# Mutations in a minibinder against phosphohistidine phosphatase SixA

Target, SixA from Myxococcota: MLVTLVRHGDARSSDSDLGDAGRCLSTTGRDEARATGRALAERGVTPTRVWSSPLVRAVQTAELIVGELEYNGVIEARDDVYPDSRPRDLFGALARLDADADVLVVGHMPYMAAAASELLGISVGGFATGAAFRIAVTSAPGSSKSATLVWRWVGRFID

Starting minibinder: MASSVSLEEVKRGLEELEKVRRSKGASANREEALLQHIAHVLLKEKVKNPELSNEEILDLFGIPENDRRVISKLLDAAYREYKEDPEGYIF

In silico complex, binder last:
Amino acid sequence: MLVTLVRHGDARSSDSDLGDAGRCLSTTGRDEARATGRALAERGVTPTRVWSSPLVRAVQTAELIVGELEYNGVIEARDDVYPDSRPRDLFGALARLDADADVLVVGHMPYMAAAASELLGISVGGFATGAAFRIAVTSAPGSSKSATLVWRWVGRFID
Amino acid sequence: MASSVSLEEVKRGLEELEKVRRSKGASANREEALLQHIAHVLLKEKVKNPELSNEEILDLFGIPENDRRVISKLLDAAYREYKEDPEGYIF
């Protein structure tokens, strides 16, 4: 199983018409999301599933990324990828997928760093907007000895 | 005409919205996020067919009566933001 964890791109300040939940990506955040999408394409990432929080800034990030990947499926809005969600629930959902699944997950801080830390069994303190962690999982998600960081993207690849 | 992908995304969003509403201690923040998500998916249809009224778009996606006013308002706001920067969208 392959998992790509992505933090949504930079978002605008609150707009009173759309509220906090409707905050859109900034111009910078859209550029970040497109760059992440191109980076994933360069590394041959072909998701079988795309999961996102329902927050518009995460959905927009996912849309821009999959626009670079030729993904034609749904972006699944999920309850287990909110900023305050617990990674354990995500790991339960991943465990129900086929072993050859390739899952793109778009979410938020602090959740993304927590999820990466628990998967990899190391402390991941930072997770920049638009950053991506590509993780290979060879057994049940959440086991620190069963997951390997393949690479990360932070505006450049770190292998 | 609504795409099959967008129809499925709205259907999933409405299902999640009902789950949140049935939850003990339901979060207003989660409900708002799902309403905004649905409005964002409807924006794709509004952009493709700007001559359609909000009511026609809501009908295409089967939006429940109790949600039509709030989703229509959110769609109007989203369309105004789109018109300020249409090249920022990939629809």
């Amino acid at each position: 199983m392959l998992v790509t964890l992505v933090r949504h791109g930079d978002a605008r300040s609150s707009d009173s018409d759309l509220g906090d939940a409707g905050r859109c990506l900034s111009t910078t955040g859209r550029d970040e999301a497109r760059a992440t999408g191109r980076a994933l394409a360069e590394r041959g990432v072909t998701p079988t599933r795309v999961w996102s929080s329902p927050l518009v800034r995460a959905v927009q990030t996912a849309e821009l990324i999959v626009g670079e990947l030729e993904y034609n499926g749904v972006i699944e809005a999920r309850d287990d990828v909110y900023p305050d969600s617990r990674p354990r629930d995500l790991f339960g959902a991943l465990a129900r997928l086929d072993a050859d699944a390739d899952v793109l997950v778009v979410g938020h801080m602090p959740y993304m760093a927590a999820a990466a830390s628990e998967l990899l069994g190391i402390s991941v303190g930072g997770f920049a907007t638009g950053a991506a962690f590509r993780i290979a999982v060879t057994s049940a998600p959440g086991s620190s000895k069963s997951a390997t960081l393949v690479w990360r993207w932070v505006g450049r690849f770190i292998d | 005409m609504a795409s099959s992908v967008s129809l499925e995304e709205v259907k999933r969003g409405l299902e999640e919205l009902e789950k949140v509403r049935r939850s003990k201690g339901a979060s207003a923040n989660r409900e708002e996020a799902l309403l905004q998500h649905i409005a964002h998916v409807l924006l794709k249809e509004k952009v493709k067919n700007p001559e359609l009224s909000n009511e026609e778009i809501l009908d295409l996606f089967g939006i429940p009566e109790n949600d039509r006013r709030v989703i229509s308002k959110l769609l109007d706001a989203a369309y105004r933001e789109y018109k300020e920067d249409p090249e920022g969208y990939i629809f």

All structures and binding effects described here were computed rather than measured, and may be mistaken.

## R30M + L74R

Binder R30, in helix 2, formed salt bridges with target D79 and D84 and lay against Y82, while binder L74, in helix 4, only grazed target L18. Against SixA, R30M + L74R was predicted to be strongly unfavorable, and the parent sequence was kept. M30 still touched target D79 and Y82, and R74 remained marginal. Methionine cannot pair with carboxylates, so the lost salt bridges were a plausible cost, although L74R may have contributed.

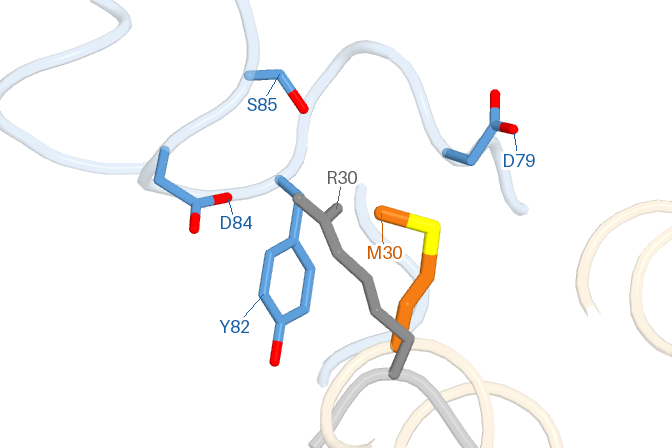
R30M near target D79, Y82 and D84, with the old side chain gray, the new one orange and target residues blue. Here and below, any dashes link polar atoms that lie close in one sampled model; the description keeps to bonds found in a majority of the models.

## R30L + E32L

This candidate replaced the same arginine along with binder E32, which rested on target A21. With R30L + E32L, predicted binding weakened sharply, and both mutations were dropped. L30 reached target D79 and Y82 without forming salt bridges, and L32 found no stable partner. The acidic patch again appeared to need a positive charge.

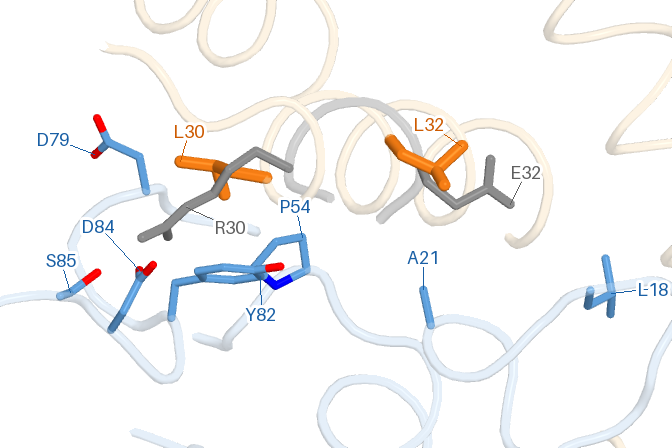
R30L + E32L near target A21, D79, Y82 and D84.

## K44L + L74F

Binder K44, in helix 2, formed a salt bridge with target E63, and binder L74 lay at the fringe of target L18. Of the parent sequence and this variant, the better predicted binder was by far the parent, which was retained. The variant could not be placed reliably on the target, so its contacts were unknown. Removing the charge pair may have mattered, but so may replacing L74, which possibly supported the binder's own fold.

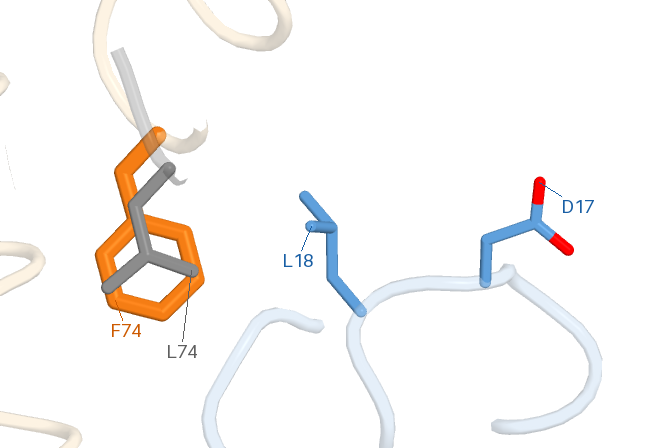
L74F near target D17 and L18.

## E16H + E81N

Binder E16, in helix 1, brushed target A77 and D79. Binder E81, in helix 4, paired with target R12 and touched L18, but sat near the like-charged D15. The predicted outcome was no real change in binding, and the parent sequence stood. H16 hydrogen-bonded to target E76 and lay against R78, while N81 hydrogen-bonded to target D15. The new bonds and relief of repulsion may have offset the lost salt bridge.

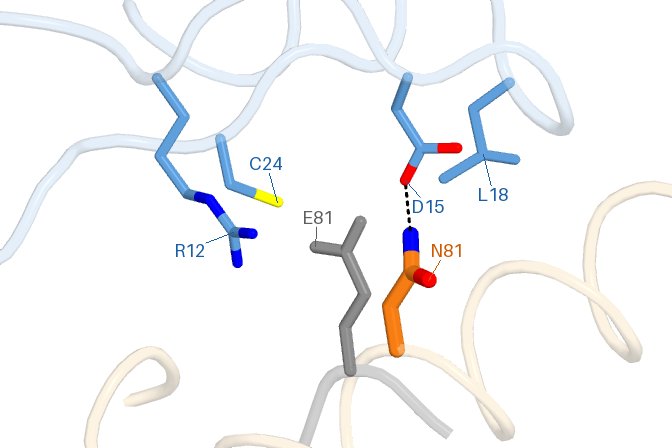
E81N near target R12, D15 and L18.

## E9D + E81R

Binder E9, in helix 1, rested on target V74 and hydrogen-bonded to the backbone of I75, while binder E81 lay between target R12 and D15. This variant showed a large loss in predicted affinity and was set aside. D9 held no lasting contact, and the salt bridge from binder R12 to target E76 disappeared. R81 paired with target D15 but faced the like charge of target R12. Aspartate was probably too short to anchor helix 1, whereas the charge reversal merely exchanged one repulsion for another.

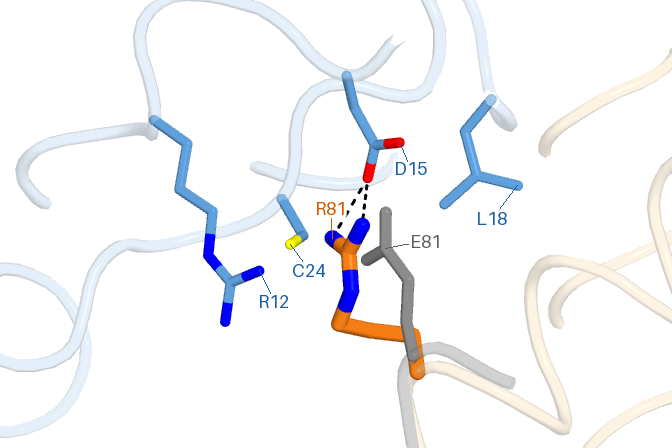
E81R near target R12 and D15.

## H37F + D85Y

Binder H37, in helix 2, sat against target P54, V59 and A77, and binder D85, in the terminal loop, grazed target R12. The variant was expected to bind more tightly than the parent sequence, and replaced it. F37 kept the histidine's neighbors, while Y85 hydrogen-bonded to target T27 and lay against target R30. A nonpolar ring probably suited the hydrophobic patch better, and tyrosine extended the loop's reach, but their contributions could not be separated.

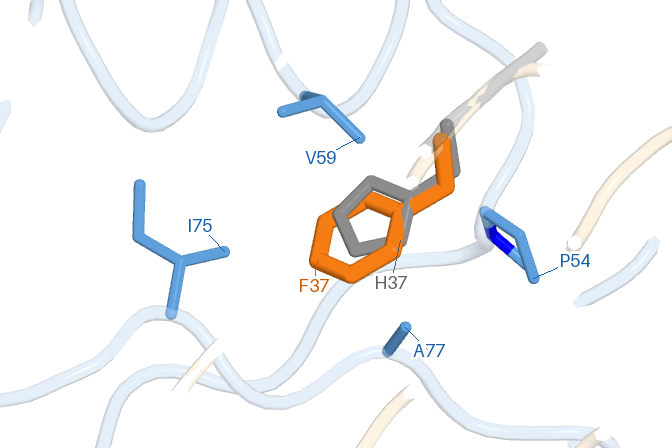
H37F near target P54, V59 and A77.

## V5E + Y89E

Binder V5, early in helix 1, touched target V74, and binder Y89, in the loop, skimmed target C24, R30 and Q60. This pair had no appreciable predicted effect and was not carried forward. E5 made only glancing contact with target N72, G73 and V74. E89 gained a salt bridge with target R34 and a backbone hydrogen bond to target R30, while binder I90 left target E63 and L64. The gains and losses may have cancelled.

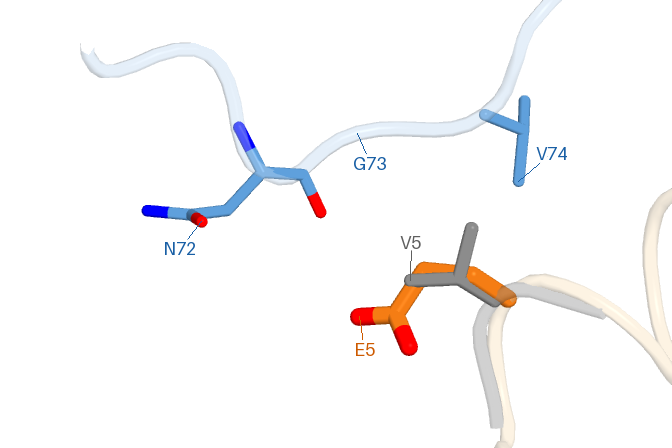
V5E near target N72, G73 and V74.

## F37L + Y85A

Binder F37 covered target P54, V59 and A77, and binder Y85 engaged target T27 and R30. With F37L + Y85A, modelled binding weakened, so the aromatic residues were kept. L37 no longer reached target A77, and A85 had no persistent contact. Both smaller side chains covered less of the target, and either could have accounted for the decline.

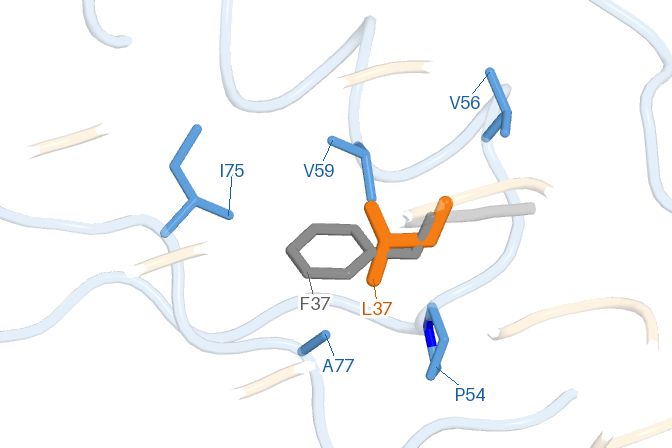
F37L near target P54, V59 and A77.

## E9K + Y89R

Binder E9 held target V74 and the I75 backbone, whereas binder Y89 was peripheral. Of the two designs, the parent sequence was predicted to bind much better, and it stayed. K9 paired with target E63, and R89 met target L18, C24 and the G22 backbone. Meanwhile, binder V5 and R12 left target V74, and binder H40 lost its hydrogen bond to target E63. The new contacts thus seemed to reflect a displaced binder. As with E9D, losing the glutamate's backbone bond was a likely factor.

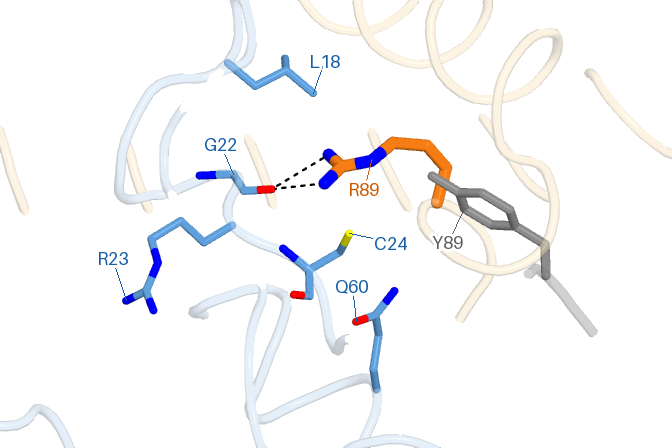
Y89R near target L18, G22 and C24, with the old binder superimposed on the new pose.

## R30W + H40L

Binder R30 paired with target D79 and D84 and touched Y82. Binder H40, also in helix 2, touched target V56 and hydrogen-bonded to E63. The computed outcome was a large loss of binding, and the candidate was discarded. W30 retained only target Y82, and L40 lay against target V56 and V59. Hydrophobic contact apparently did not compensate for leaving the target's carboxylates without their polar partners.

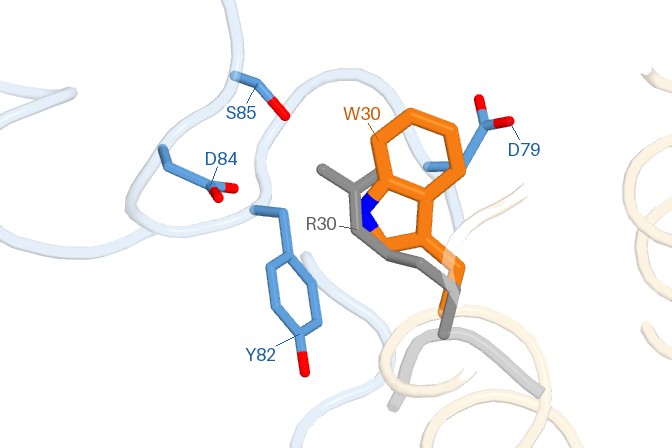
R30W near target D79, Y82 and D84.

## E32P + Q36K

In helix 2, binder E32 now only brushed target L18 and A21, while binder Q36 touched both and hydrogen-bonded to the L18 backbone. The variant lost predicted affinity and was not adopted. K36 reproduced the glutamine's contacts, and P32 had no stable ones, so the direct contacts explained little. Proline lacks a backbone NH and may have disturbed the helix, consistent with binder A33 leaving target L55.

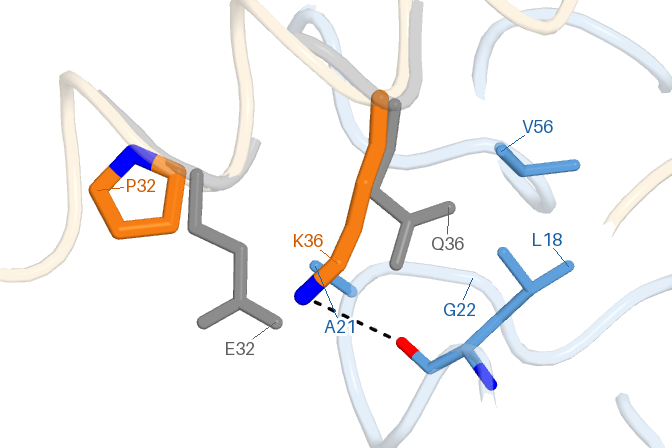
E32P + Q36K near target L18 and A21.

## L34F + A77L

Binder L34, in helix 2, touched target P54, and binder A77, in helix 4, touched target L18. The variant was predicted to bind more tightly and became the parent sequence. F34 spread across target P54, A77, R78 and D79, and L77 reached target D17 as well as L18. Binder V20 also came to rest on target D79. The larger nonpolar side chains probably filled spare room at the interface, although neither was tested alone.

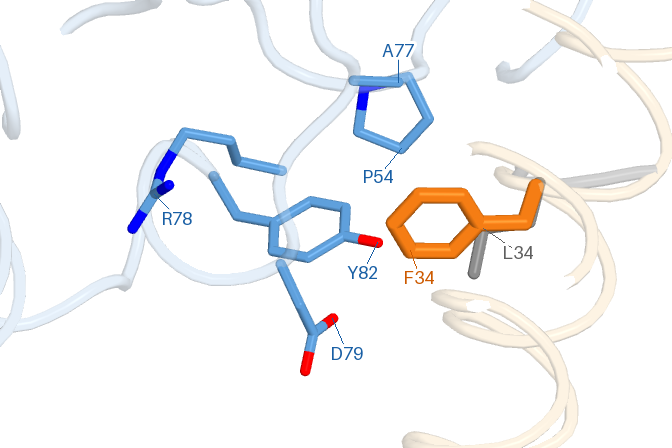
L34F near target P54, A77, R78 and D79.

## V20A + E32L

Binder V20, in helix 1, lay against target D79, and binder E32 remained at the edge of target L18 and A21. This combination was predicted to be unfavorable and was rejected. Neither A20 nor L32 maintained contact, and binder E16 came near the like-charged target D79. Lost packing at position 20 was one possible cause. However, every candidate lacking E32 had ranked lower, so that glutamate may have mattered beyond its sparse contacts.

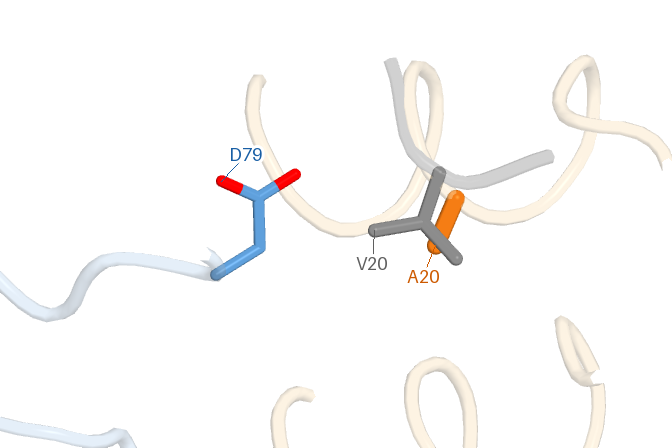
V20A near target D79.

## V5K + E81N

Binder V5 rested on target V74, and binder E81 paired with target R12 and touched L18. With V5K + E81N, predicted binding held steady, and the parent sequence was unchanged. K5 only skimmed target N72, G73 and V74, and N81 was similarly distant from target S16, L18 and C24. Together with the earlier V5E and E81N candidates, this suggested that both original contacts were dispensable.

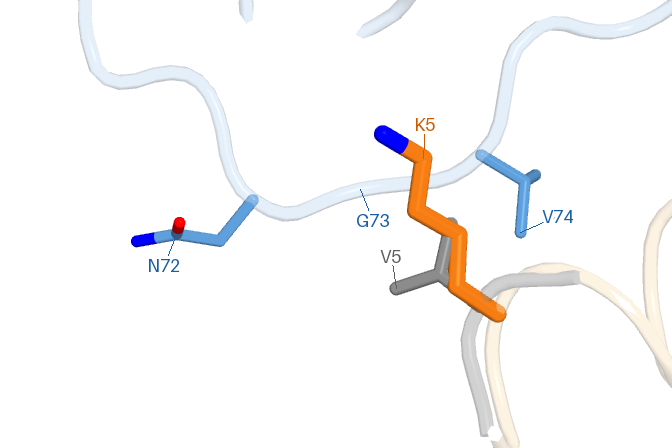
V5K near target N72, G73 and V74.

## F37I + I90T

Binder F37 covered target P54, V59 and A77, and binder I90, in the loop, touched target L64. Of the two designs, the better predicted binder was the parent sequence, which was kept. I37 touched target P54, V56 and A77 but lost V59, while T90 still met target L64. Like leucine, isoleucine apparently could not span the patch as the ring did, though the more polar threonine may also have weakened packing.

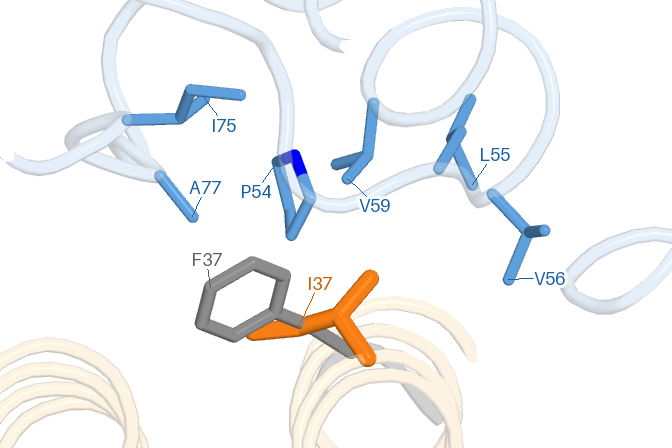
F37I near target P54, V56, V59 and A77.

## The final design and what SixA favored

The best design carried L34F + H37F + A77L + D85Y. It was predicted to bind better than the starting design, with a confidently modelled interface.

Final sequence: MASSVSLEEVKRGLEELEKVRRSKGASANREEAFLQFIAHVLLKEKVKNPELSNEEILDLFGIPENDRRVISKLLDLAYREYKEYPEGYIF

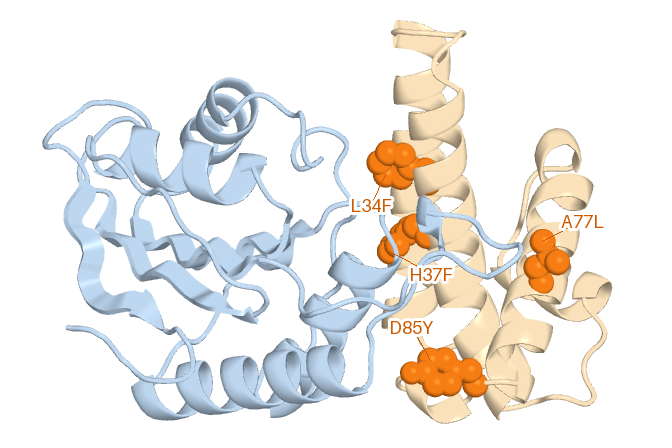
The final complex, with the target pale blue, the binder pale orange and the side chains that differ from the start as orange spheres.

The predictions favored a helix 2 with aromatic side chains at binder positions 34 and 37, covering target P54, V59 and A77, flanked by polar residues facing the target's acids. These were binder R30 opposite target D79, and binder H40 and K44 opposite target E63. Helix 1 appeared to need the reach of glutamate at position 9, which bonded to the target I75 backbone while neighboring binder R12 paired with target E76.

Farther out, the predictions favored leucine at binder position 77 against target D17 and L18, and tyrosine at 85, which in the final model lay against target R12 and C24. Binder position 5 tolerated either charge, and position 81 tolerated asparagine.

The predictions argued against hydrophobic replacements for binder R30, H40 or K44, shortening or reversing the charge of E9, and aliphatic residues at 37. Replacing binder E32 or L74 also accompanied predicted losses, despite their slight contact with the target. Because every candidate carried paired mutations, these preferences for individual positions remained inferences.